Student: The target is a NIPSNAP domain-containing protein from Pseudomonadota.

Target sequence: MPAVVVQYVSKPRPGSSLETIMQISKEAAALWRKHGAEVSYWSVVGGEIGNLVFVVRFESFETYGRCMSAIAADPATMEWQAKRLKAGQAEWVRANTAFEIEI

Starting nanobody sequence: EVQLVESGGGVVQPGGSLRLSCAASGFKLSAMDNYWYRQAAGIERELIASIFVNGMAIYVDSVKGRFTISRDNSENTMYLQMNSLRAEDTGLYYCASGPFGFLLGADGFAYWGQGTLVTVSS

The predicted pose of the binder on its target:
């Protein structure tokens, strides 16, 4: 089964606080990890410079499906979303879901 | 208003076939990744198949070769053709659409239907 990755791309708003963005993102990472996901966070330094990429990785399609369903059902997900929206520090750009192609 | 409505569930004997439909309104299925989940009594909802924006379909091993996911963009409807049904395929089948946007807006996630019941009785 191929690995699956989800990339959540955001752009800090002008005048935003990196400290606040990092704290909110750490809370998101903890929530994803609670449901078994591998998480990493990236700052784009070439191309769309300044964008942030929150990466969630799964070893299989089955693990991906289980985690997505479980995190959707977790009440903490909606609480975190409300906090993120109220903070207003970054705008959503896109989400990419991809699976590994062996070569 | 965004809505997904599943239909086509029913009672079938082992070895039989069913075709589930998921009709979408308020958005285009072709602009999103689309998913089928199922839930047996007392078990967590499990992903069984996906069809992505680029048309690629992926299945979990337990249904591969027996189930086929498809999408009719003109009808804005997704289908799950289920063949060679087994007792363990019994459950409530849900469709879902969109990027699972945990970090997106108010919903945080894609849209879900209410489910259609499939019973494979021996």
């Amino acid at each position: 089964m191929p690995a699956v990755v989800v990339q959540y791309v955001s752009k800090p708003r002008p005048g935003s606080s990196l400290e606040t963005i990092m704290q909110i993102s750490k809370e998101a990472a903890a929530l994803w990890r609670k449901h078994g996901a591998e998480v990493s966070y990236w700052s784009v330094v070439g191309g769309e410079i300044g964008n942030l990429v929150f990466v969630v990785r799964f070893e299989s399609f089955e693990t991906y499906g289980r985690c997505m369903s479980a995190i959707a059902a977790d009440p903490a997900t909606m609480e975190w979303q409300a906090k993120r929206l109220k903070a207003g520090q970054a705008e959503w750009v896109r989400a990419n879901t991809a699976f590994e192609i062996e070569i | 208003e965004v809505q997904l409505v599943e239909s086509g569930g029913g009672v079938v004997q082992p070895g039989g076939s069913l075709r589930l439909s998921c009709a979408a309104s308020g958005f285009k299925l072709s602009a999103m990744d689309n998913y089928w989940y199922r839930q047996a009594a007392g078990i967590e909802r499990e992903l069984i198949a996906s069809i992505f924006v680029n048309g690629m379909a992926i299945y979990v091993d337990s249904v591969k070769g027996r189930f086929t996911i498809s999408r009719d963009n003109s009808e804005n409807t997704m289908y799950l053709q289920m063949n060679s049904l087994r007792a363990e395929d019994t459950g409530l089948y849900y469709c879902a659409s969109g990027p699972f946007g945990f970090l997106l807006g108010a919903d945080g996630f894609a849209y879900w239907g209410q489910g259609t019941l499939v019973t494979v009785s021996s």

Tutor: Every structure and binding effect we discuss is computed, not measured.

Student: Numbering sequentially along each chain, what does I58K in the binder's CDR2 do?

Tutor: Computed binding goes up, and this variant becomes the parent sequence. The starting nanobody has no reliable placement, whereas Lys58 now lies against target Phe61 and Phe99. Lysine may suit this spot because its carbon chain can cover the rings while its charged tip stays in water.

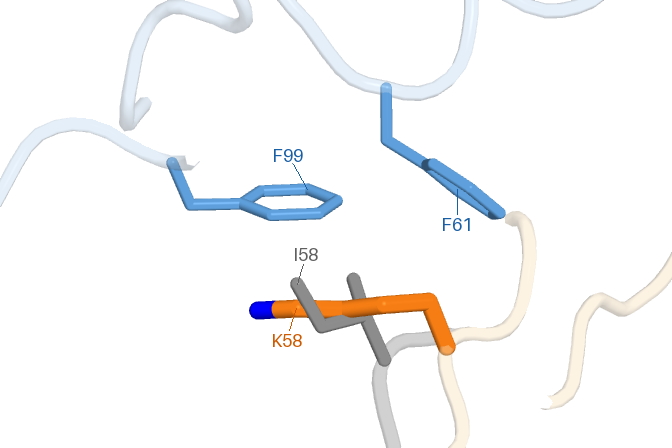
Binder edit I58K with target Phe61 and Phe99, showing the old side chain in gray, the new one in orange and target residues in blue. In every panel, a dashed line is a polar contact in that particular model; the text follows the consensus of the predictions, so the two can differ.

Student: What about D33L in CDR1?

Tutor: The calculation disfavors it, so Asp33 stays. The aspartate only grazes target Thr97, yet with leucine the binder has no dependable pose. So faint a contact doesn't explain the loss.

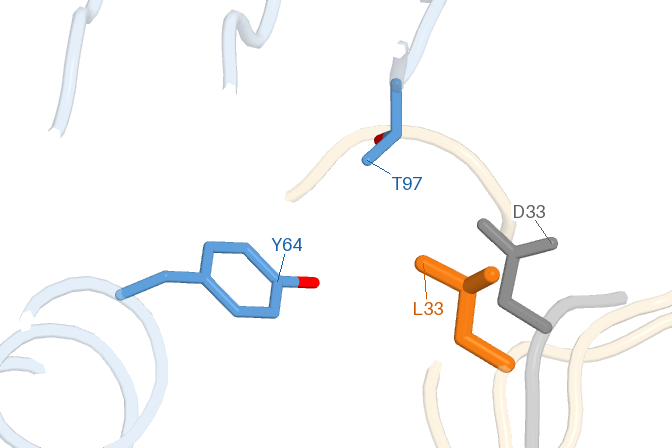
D33L beside target Tyr64 and Thr97.

Student: And F100E in CDR3?

Tutor: The modelled interaction gets stronger, and Glu100 joins the parent sequence. Phe100 rests on target Met68 and hydrogen-bonds through its backbone to target Tyr8, while glutamate merely brushes target Ala95. These contacts leave the gain unexplained.

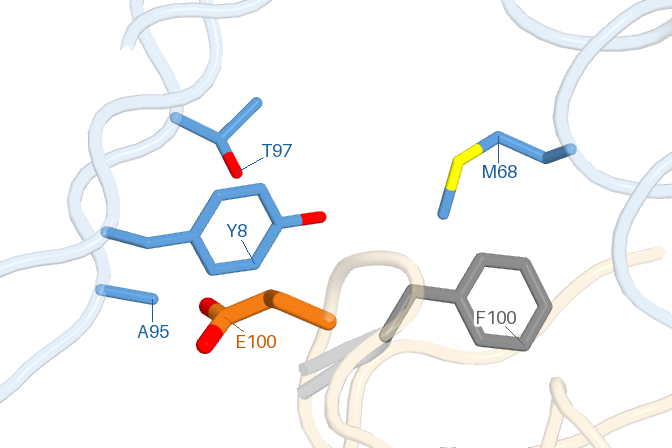
F100E with target Tyr8, Met68, Ala95 and Thr97.

Student: What happens with G98I and L104F together in CDR3?

Tutor: Computed binding rises, and both are kept. Gly98 has no lasting contact, but Ile98 reaches target Met68. Leu104 skims target Gln81, whereas Phe104 settles against target Tyr8 and Trp80. Nearby, binder Phe102 gains target Ala72, and binder Leu103 gains target Trp32 and Thr77. The loop probably buries more nonpolar surface, though neither edit can take the credit alone.

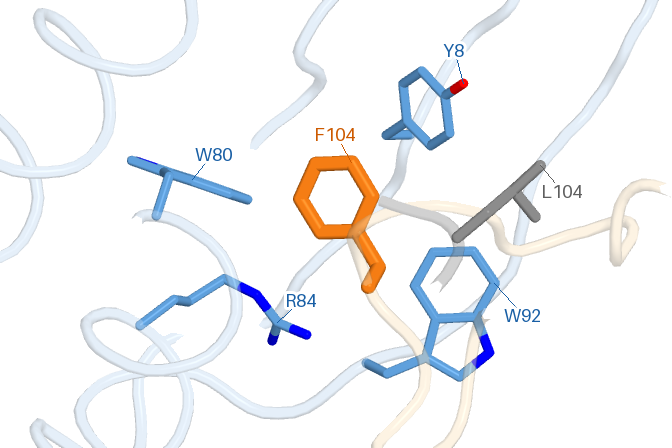
L104F with target Tyr8, Trp80, Arg84 and Trp92, the old binder overlaid on the new pose.

Student: How about F52Y in CDR2 with G105E in CDR3?

Tutor: The modelled interaction gets much weaker, and both are dropped. In the parent sequence, Phe52 leans on target Phe99 and Gly105 lightly touches target Arg84; the variant cannot be placed reliably. A buried hydroxyl or a bulkier, charged loop residue could be responsible.

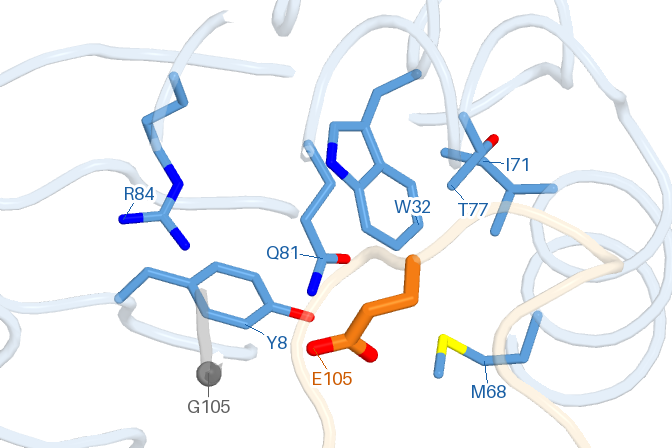
G105E overlaid on the parent's pose, with target residues including Tyr8, Trp32, Gln81 and Arg84.

Student: What does K58W do in CDR2?

Tutor: Computed binding goes down, so Lys58 remains. Tryptophan meets the same target residues, Phe61 and Phe99, so its large ring brings no new partner.

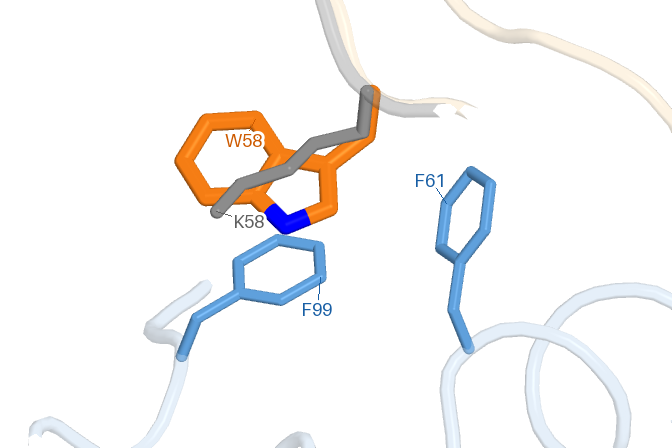
K58W beside target Phe61 and Phe99.

Student: And K58L?

Tutor: It is disfavored too, leaving Lys58 in place. Leucine also contacts target Phe61 and Phe99. Since lysine outperforms isoleucine, tryptophan and leucine in the predictions, its flexibility or charge may matter, but the contacts don't say which.

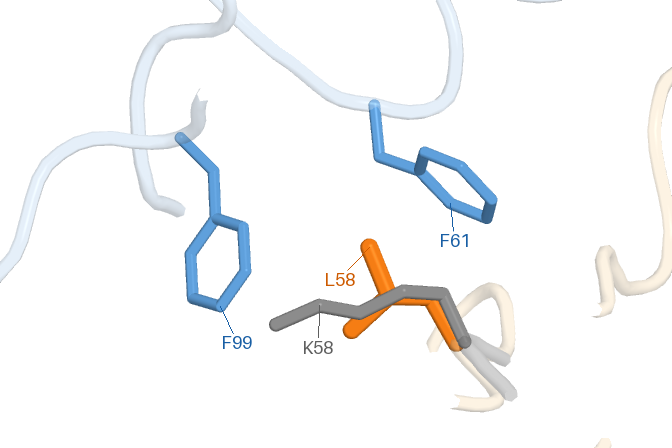
K58L beside target Phe61 and Phe99.

Student: What about Y35V in CDR1 with F52W in CDR2?

Tutor: Computed binding falls sharply, and neither is kept. Binder Tyr35 lies against target Tyr64 and hydrogen-bonds to it, while binder Phe52 meets target Phe99. The variant has no trustworthy pose. Valine cannot make that side-chain bond and tryptophan may be too bulky, so either could contribute.

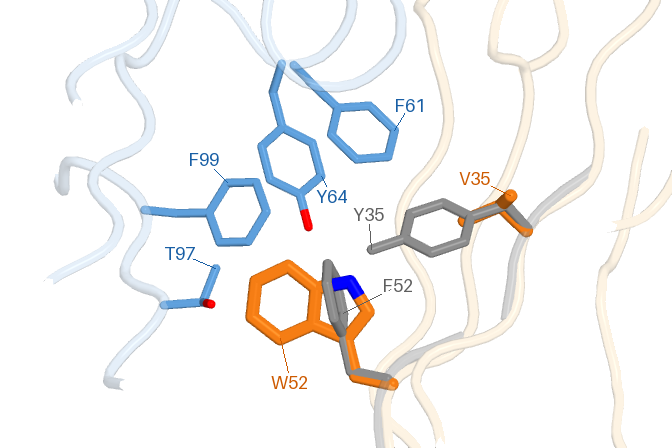
Y35V and F52W overlaid on the parent's pose, with target Phe61, Tyr64, Thr97 and Phe99.

Student: And F52L with the CDR3 edit G108A?

Tutor: The modelled interaction weakens, so the parent sequence stands. Leu52 still touches target Phe99, and Ala108 makes a backbone hydrogen bond to target Gln81, which glycine only grazes. Leucine may cover the ring less well than phenylalanine, or alanine may restrict the loop.

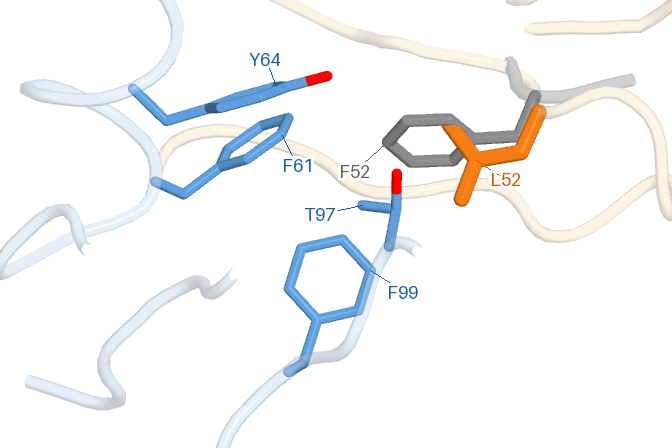
F52L with target Phe61, Tyr64, Thr97 and Phe99.

Student: What follows from L103D and F104W in CDR3?

Tutor: The calculation disfavors the pair, and both are discarded. Leu103 nestles among target Trp32, Ile71 and Thr77, with a backbone hydrogen bond to target Arg84; Asp103 instead meets target Trp92. Position 104 trades target Tyr8 and Trp80 for Thr77 and Gln81, bonding to the latter through its own backbone. Binder Phe102 also loses target Ala72. The loop seems to shift, perhaps because burying a charge is costly or tryptophan fits poorly.

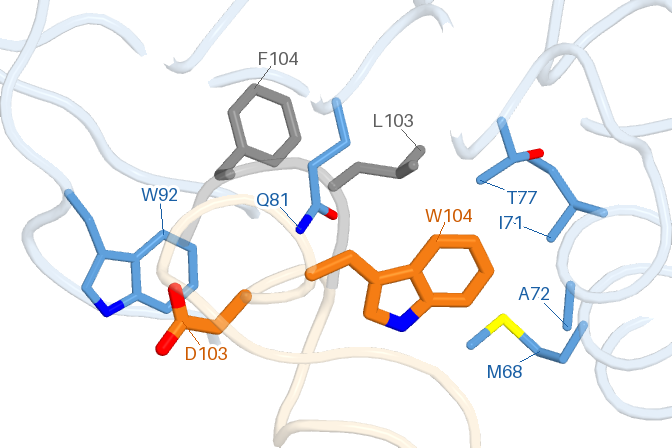
L103D and F104W with target residues including Thr77, Gln81 and Trp92, the old binder overlaid on the new pose.

Student: How does F52Y fare with A106L in CDR3?

Tutor: Computed binding drops steeply, and neither carries forward. Phe52 contacts target Phe99 and Ala106 just reaches target Gln81, but the variant finds no convincing placement. Both variants containing Tyr52 behave this way, which casts suspicion on the hydroxyl without isolating it.

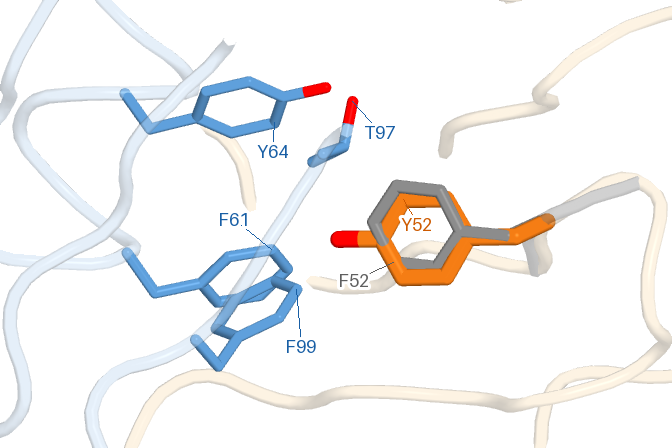
F52Y overlaid on the parent's pose, with target Phe61, Tyr64, Thr97 and Phe99.

Student: What about G108N by itself?

Tutor: Computed binding is about level, so Gly108 stays. Asn108 turns a glancing contact with target Gln81 into a hydrogen bond from the binder's backbone. Such a bond may gain little when it replaces one to water.

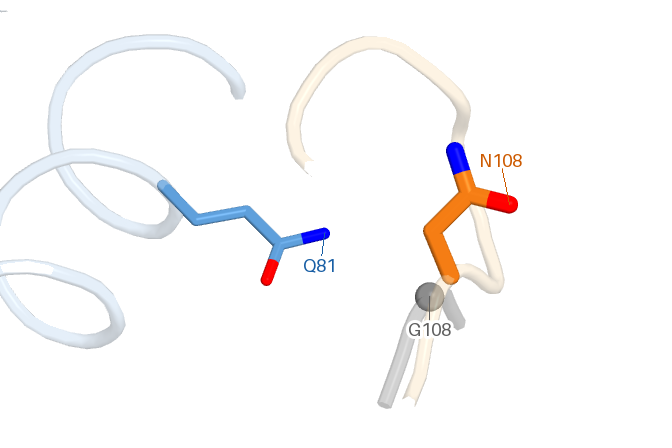
G108N beside target Gln81.

Student: And D33N in CDR1 with L103F in CDR3?

Tutor: The modelled interaction gets stronger, and both enter the parent sequence. Asn33 brushes target Thr97, whereas Asp33 by now has no consistent contact. Phe103 retains target Trp32, Ile71 and Thr77 and adds Tyr8, Ala28, Leu31 and Trp80, while its backbone hydrogen bond moves from target Arg84 to Gln81.

Elsewhere, binder Glu100 gains hydrogen bonds to the side chain and backbone of target Thr97, binder Met56 meets target Phe99, and binder Phe109 loses target Met78. Fuller filling of a hydrophobic pocket is a plausible cause, though the edits come together.

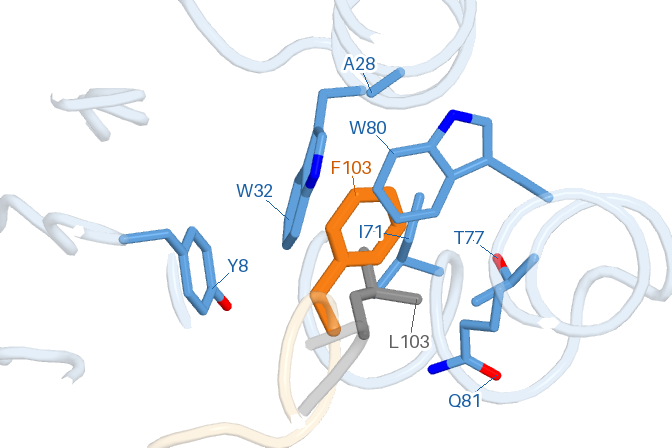
L103F with target Tyr8, Ala28, Trp32, Ile71, Thr77, Trp80 and Gln81.

Student: What do E100Q and F103L do in CDR3?

Tutor: Computed binding declines, so Glu100 and Phe103 remain. Gln100 keeps target Ala95 and the bond to target Thr97's side chain, but loses the one to its backbone. Leu103 holds target Trp32, Thr77 and Trp80 while giving up Tyr8, Ala28, Leu31 and Ile71. Binder Phe104 loses target Trp92, and the loop's backbone hydrogen bonds rearrange. This fits a preference for phenylalanine at 103, although E100Q may share the blame.

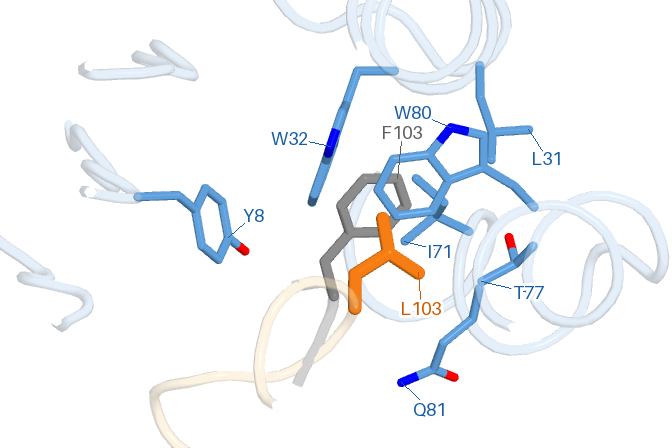
F103L with target Tyr8, Leu31, Trp32, Ile71, Thr77, Trp80 and Gln81.

Student: How about G105S in the same loop?

Tutor: The modelled interaction is essentially unchanged, and Gly105 is retained. Serine sits more fully against target Trp92, which glycine only skims, so there seems to be room for a small side chain but little reward.

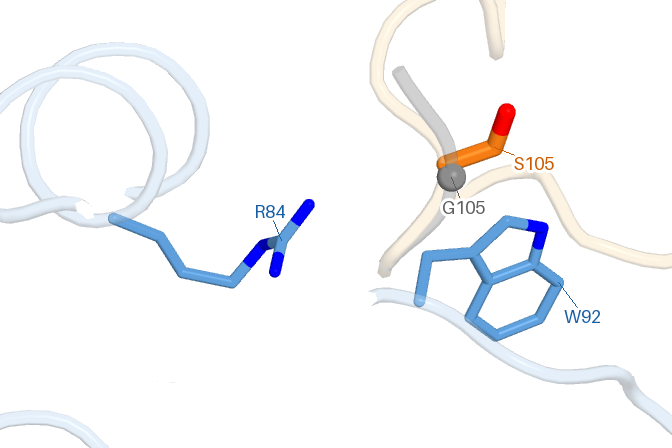
G105S beside target Arg84 and Trp92.

Student: And A110L, also in CDR3?

Tutor: It is disfavored by the calculation, so Ala110 stays. Leucine presses against target Ala72, which alanine scarcely reaches. The added contact doesn't account for the decline.

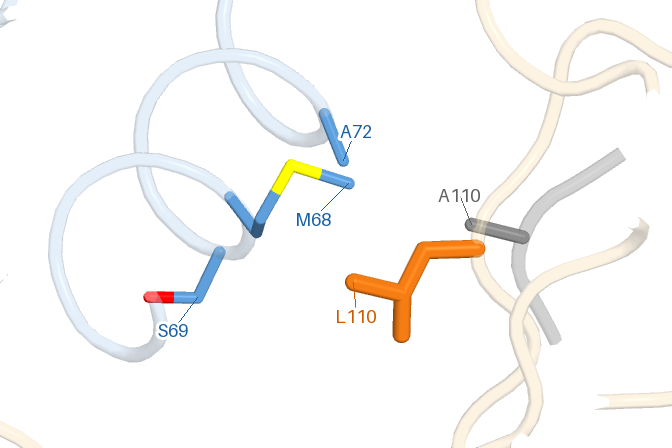
A110L with target Met68, Ser69 and Ala72.

Student: Which design comes out best overall?

Tutor: The one carrying D33N, I58K, G98I, F100E, L103F and L104F. Its computed binding is far stronger than the start's, and its interface is predicted with confidence.

Final sequence: EVQLVESGGGVVQPGGSLRLSCAASGFKLSAMNNYWYRQAAGIERELIASIFVNGMAKYVDSVKGRFTISRDNSENTMYLQMNSLRAEDTGLYYCASIPEGFFFGADGFAYWGQGTLVTVSS

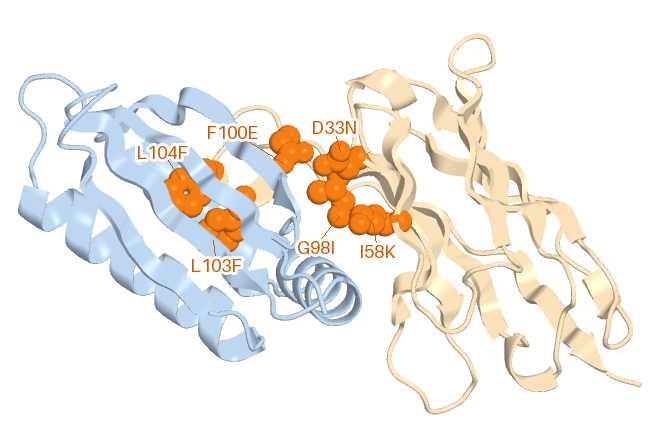
The whole final complex, with the target pale blue, the binder pale orange and side chains that differ from the start as orange spheres.

Student: So what does this target want from a binder?

Tutor: The predictions favor hydrophobic CDR3 side chains, particularly phenylalanines. Binder Phe103 fills the pocket around target Trp32, Ile71 and Trp80, and binder Phe104 lies among target Tyr8, Phe54, Trp80, Arg84 and Trp92. Binder Phe102 covers target Ala72 and Thr77, and binder Ile98 covers target Met68. Hydrogen bonds run from the loop's backbone to target Gln81 and Arg84, and from its polar Glu100 to target Thr97.

At the target's aromatic patch of Phe61, Tyr64 and Phe99, the favored binder residues are the hydrogen-bonding Tyr35, the nonpolar Phe52 and the flexible, charged Lys58. The framework contributes too, with Tyr37, Leu47, Val60 and Trp112 along the target helix spanning Phe61 to Ser69, though no variant probes them.

The predictions argue against hydrophobic replacements for binder Lys58 and against leucine at 33 or 110. Less certainly, because the edits come in pairs, they discourage replacing binder Tyr35 or Phe52, putting an acid at 103 or 105, and enlarging 104 to tryptophan. Extra contact alone, as at 105, 108 and 110, is not enough to raise computed binding.